# Antibody loop replacements against signal peptidase I

The target was signal peptidase I from Actinomycetes, possibly a single domain of it.

Target sequence: MTDWTSGNAAEDGQPTRGWLVGHFIDPSEGVRSSNDVEVKWGIHPAGDKRPEWTSDDQRTTLVLLVEGHFRVDVTDGSKTMERPGDYIMWGAGVDHSWEALADSVVMTVRWPSQT

Starting Fv, with VH and VL each numbered sequentially: VH: EVQLVESGGGLVQPGGSLRLSCAASGFKVKGYYMNWVRQAPGKGLEWVGEIDFNSKSPTTHYAESVKGRFTISRDDSKNSLYLQMNSLKTEDTAVYYCARLERYNDIDGPPRDLLDPWGQGTTVTVSS VL: DIVMTQTPLSLSVTPGQPASISCKSSQSLDFFGVNLFLNWVLQKPGQSPQRLIYEASNRDSGVPDRFSGSGSGTDFTLKISRVEAEDVGVYYCMQPRDLPTFGQGTKLEIK

All structures and outcomes below came from computational prediction, and none was measured.

## The CDR-H3 flank and CDR-L1

VH G109R + VH D113Y was predicted to weaken binding relative to the start, which remained the incumbent. VH D113 had formed a salt bridge with target R17, and VH G109 had grazed target W19 and K40. The variant could not be placed reliably, but losing the carboxylate and adding a bulky cation near a lysine were both plausible costs.

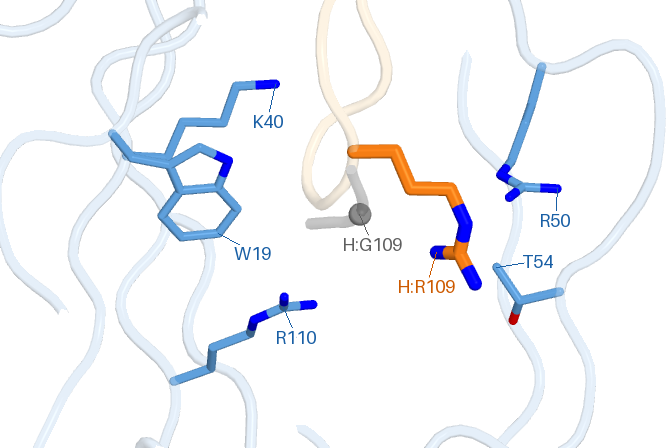
VH G109R near target W19, K40 and R110, with the old side chain gray, the new one orange and target residues blue. In every panel, a dashed line is a polar contact in that particular model; the discussion ignores those that don't recur across predictions.

VH Y32F + VL F32I ranked higher and became the incumbent. VL F32 had rested against target F24, whereas the branched isoleucine also reached W19, perhaps fitting this aromatic patch better. VH position 32 made no stable target contact either way, although an indirect contribution remained possible.

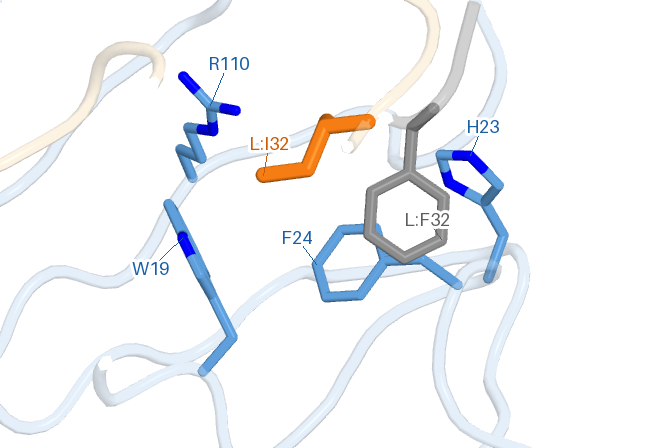
VL F32I near target W19 and F24, with the old binder overlaid on the new pose.

Predicted affinity was lower for VH E102D + VL I32F + VL P96S. Of the replaced residues, only VL I32 had consistently touched the target, at W19 and F24. No dependable pose emerged to explain the decline.

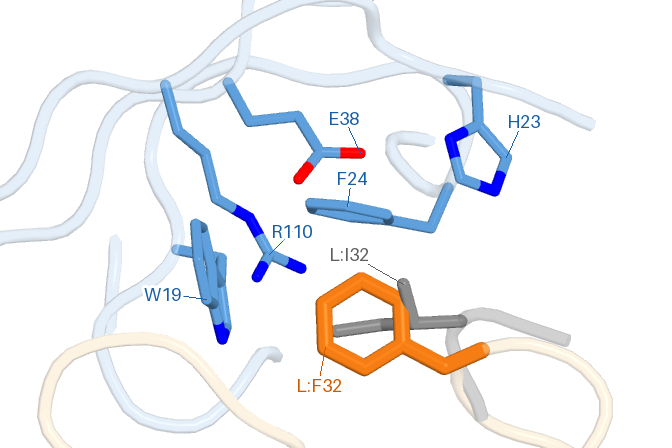
VL I32F near target W19, H23 and F24.

## The CDR-H3 tip

VH Y104K + VH D108E + VH G109I was expected to be a far weaker binder. VH Y104 had lain against target R50, P51 and W98, while VH D108 had hydrogen-bonded to target H96 and, through the backbone, R110. The new pose was uncertain, so repulsion between the lysine and target R50, or crowding at the former glycine, could only be inferred.

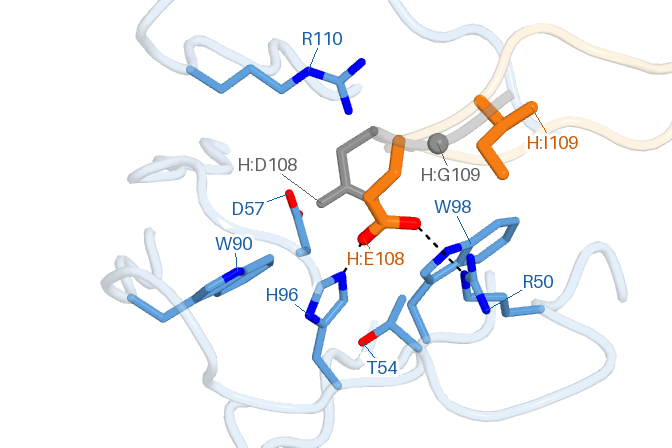
VH D108E + VH G109I near target D57, H96 and R110.

VH Y104L + VH I107Y ranked far lower, also without a reliable pose. VH I107 had nestled among target V63, F70 and W98, with a backbone hydrogen bond to T108. Tyrosine may have been too large for that hydrophobic pocket, while leucine removed the aromatic face at VH position 104.

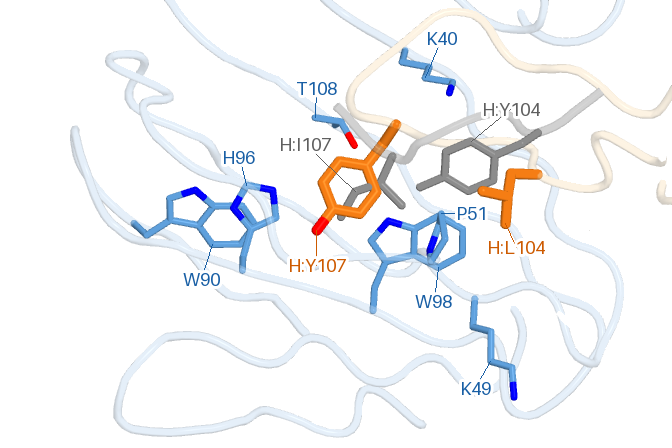
VH Y104L + VH I107Y near target P51, W98 and T108.

## CDR-H2, CDR-H3 and the VL loops

VH N54D + VH E102D + VL I32F was predicted to strengthen binding greatly and was carried forward. The pose shifted. VH D102 formed a salt bridge with target R17 that the longer glutamate had not, while VH D54 only brushed target K49. VL position 32 left target W19 and F24 for I43, D103, S104 and V105. Elsewhere, VH K30 paired with target E52, and VH R103 no longer sat near the like-charged target R17.

Two of these replacements had ranked lower alongside VL P96S, so their value apparently depended on the combination and its pose.

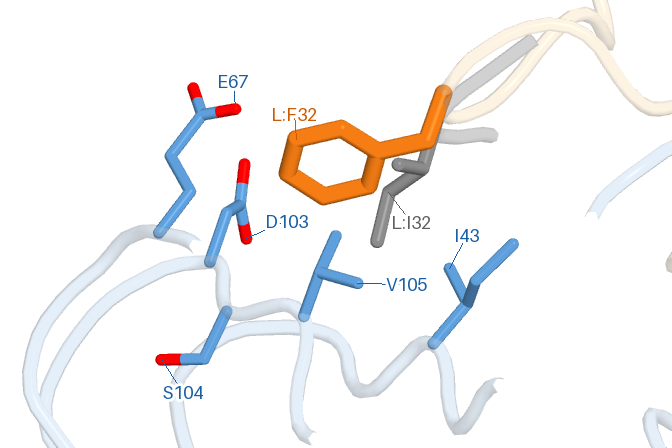
VL I32F near target I43, D103, S104 and V105, with the old binder overlaid on the new pose.

VH Y104W + VL P96S was expected to enhance affinity greatly and became the incumbent. Tryptophan gave up the tyrosine's backbone hydrogen bond to target R17, but kept P51 and W98, added packing against R50 and hydrogen-bonded to the K49 backbone. VH Y33, D52 and D54 also closed around target P51. The larger ring offered the likelier explanation, since VL position 96 had no lasting target contact, but neither replacement was tested alone.

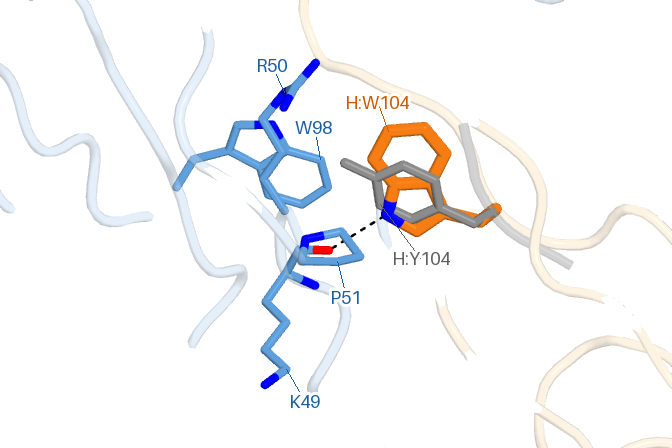
VH Y104W among target K49, R50, P51 and W98.

## The return strand of CDR-H3

Predicted affinity was much lower with VH G109T + VH P110L. The backbone hydrogen bond at VH position 109 moved from target R110 to W19, and leucine packed against target W19 and F24 where proline had made little contact. However, VH Y33, D52 and D54 all released target P51. Glycine and proline may have maintained a loop shape that supported this packing.

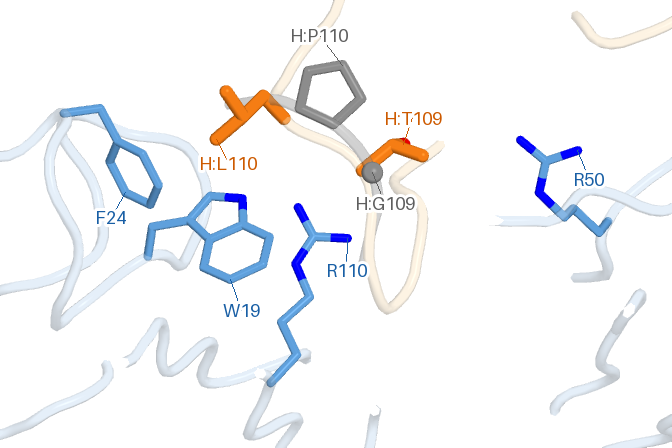
VH G109T + VH P110L near target W19, F24 and R110.

VH P110L + VH R112Y ranked below the incumbent. Leucine, like proline, only skimmed the target, and tyrosine retained little of the arginine's packing against target R17. The cluster around target P51 was lost again, and new contacts elsewhere apparently did not compensate.

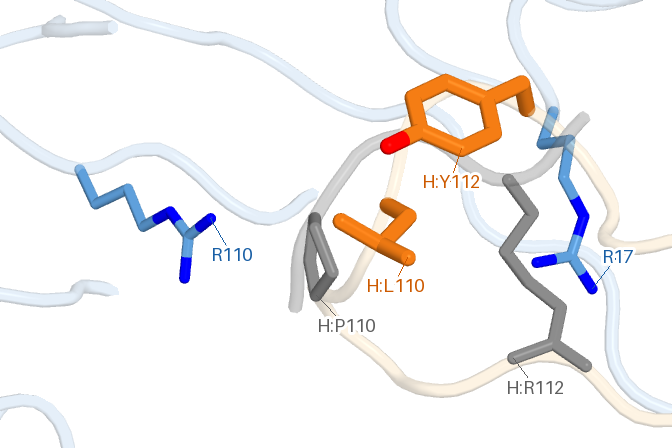
VH P110L + VH R112Y near target R17 and R110.

VH G109R + VH D113Y + VL F31L was expected to reduce affinity sharply. In a shifted pose, VH position 109 traded its backbone bond to target R110 for one to R17, and VH position 113 left target R17 for P45 and D48. VL L31 kept target I43, P45 and D103 but lacked the phenylalanine's contacts with H44 and S104. The cluster at target P51 also came apart.

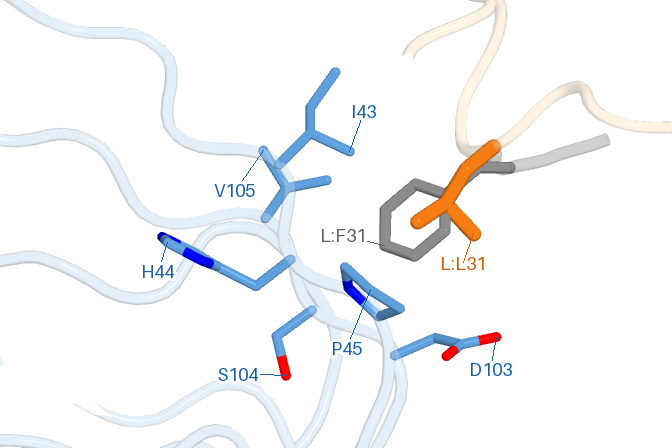
VL F31L near target I43, H44, P45 and D103.

## The surrounding loops and CDR-H3

VH K30R + VH D54T + VH D108S ranked far lower. The salt bridge from VH position 30 switched from target E52 to D103, and threonine lost the packing of VH D54 against target P51 and E52. Serine made a backbone bond to target R110 in place of the aspartate's bonds to K40 and H96. Disruption at either site could have accounted for the drop.

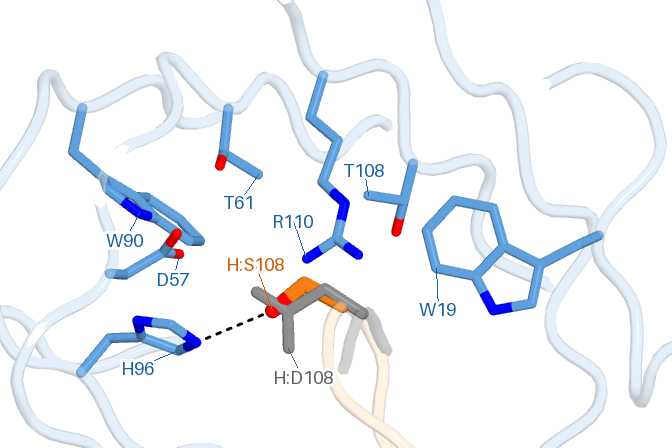
VH D108S near target H96, T108 and R110.

VH T59I + VH R112Y + VL F31L was expected to be a weaker binder. VH position 59 lost a marginal contact with target K49, and VH position 112 left target R17 for T16 and the F24 backbone. VL L31 again missed target H44 and S104, suggesting that an aromatic ring covered this surface better. The grip of VH Y33, D52 and D54 on target P51 was also lost.

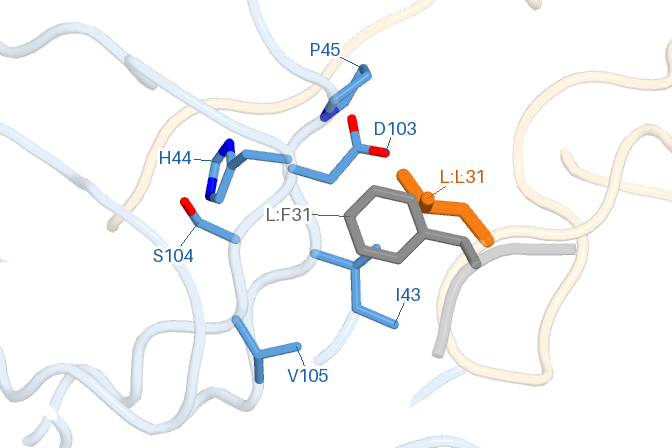
VL F31L beside target I43, H44, P45 and S104.

## CDR-H3 beside target H96 and R110

VH D108Q + VH P111I was predicted to weaken binding substantially. Glutamine hydrogen-bonded to target D56, H96 and R110 but lost the backbone bond to K40. Isoleucine added target T16 to the proline's contacts with W19 and F24. These richer local contacts did not explain the outcome, though the loss of the cluster at target P51 might have.

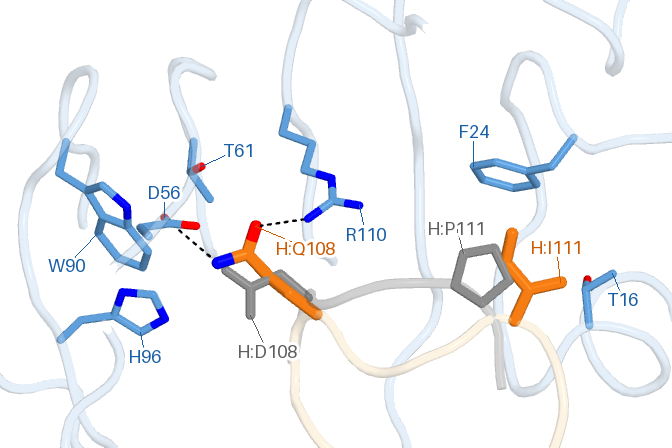
VH D108Q + VH P111I near target T16, F24, D56, H96 and R110.

For VH D108E + VH G109Q, predicted affinity was far lower. Glutamate kept target H96 and gained a salt bridge with R110, but gave up the backbone bond to K40. Glutamine redirected the glycine's backbone bond from target R110 to W19, and the cluster at target P51 dissolved. Loop geometry seemed to matter more than the added charge pair.

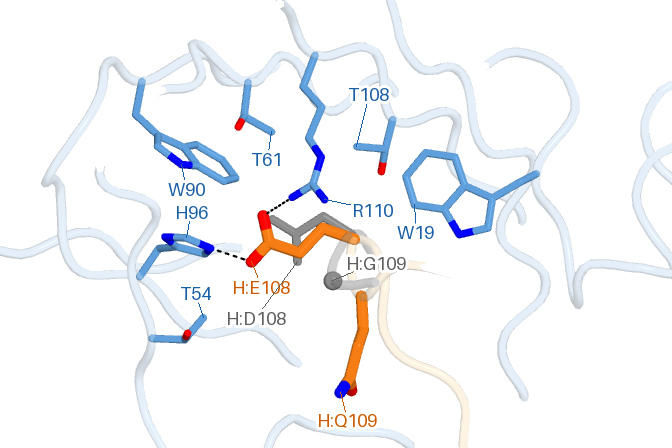
VH D108E + VH G109Q near target W19, H96 and R110.

## The whole interface

The best design was VH Y32F + VH N54D + VH E102D + VH Y104W + VL P96S, with VL F32 restored, and it ranked far above the start.

Its sequence: VH: EVQLVESGGGLVQPGGSLRLSCAASGFKVKGFYMNWVRQAPGKGLEWVGEIDFDSKSPTTHYAESVKGRFTISRDDSKNSLYLQMNSLKTEDTAVYYCARLDRWNDIDGPPRDLLDPWGQGTTVTVSS VL: DIVMTQTPLSLSVTPGQPASISCKSSQSLDFFGVNLFLNWVLQKPGQSPQRLIYEASNRDSGVPDRFSGSGSGTDFTLKISRVEAEDVGVYYCMQSRDLPTFGQGTKLEIK

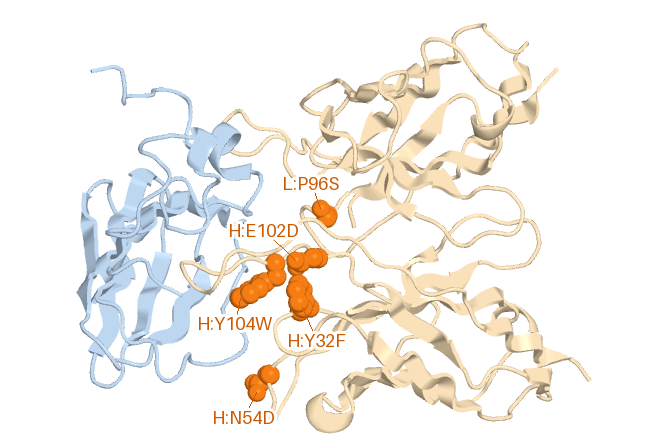
The final complex, with the target pale blue, the binder pale orange and side chains that differ from the start as orange spheres.

The predictions favored an interface carried by CDR-H3: a large aromatic at VH 104 against target R50, P51 and W98, and a branched hydrophobe at VH 107 against target H44, F70 and W98. Short acidic side chains suited VH 106, paired with target R50, and VH 108, bonded to target H96. Around this core, they favored phenylalanines at VL 31 and 32 over the patch containing target I43 and V105, lysine at VH 30 opposite target E52, and close packing of VH Y33, D52 and D54 on target P51.

The changes to avoid were lysine or leucine at VH 104, tyrosine at VH 107, and replacements from VH D108 through D113, especially at G109. Although these were tried only in combinations, every variant carrying one ranked lower, even when it gained local contacts.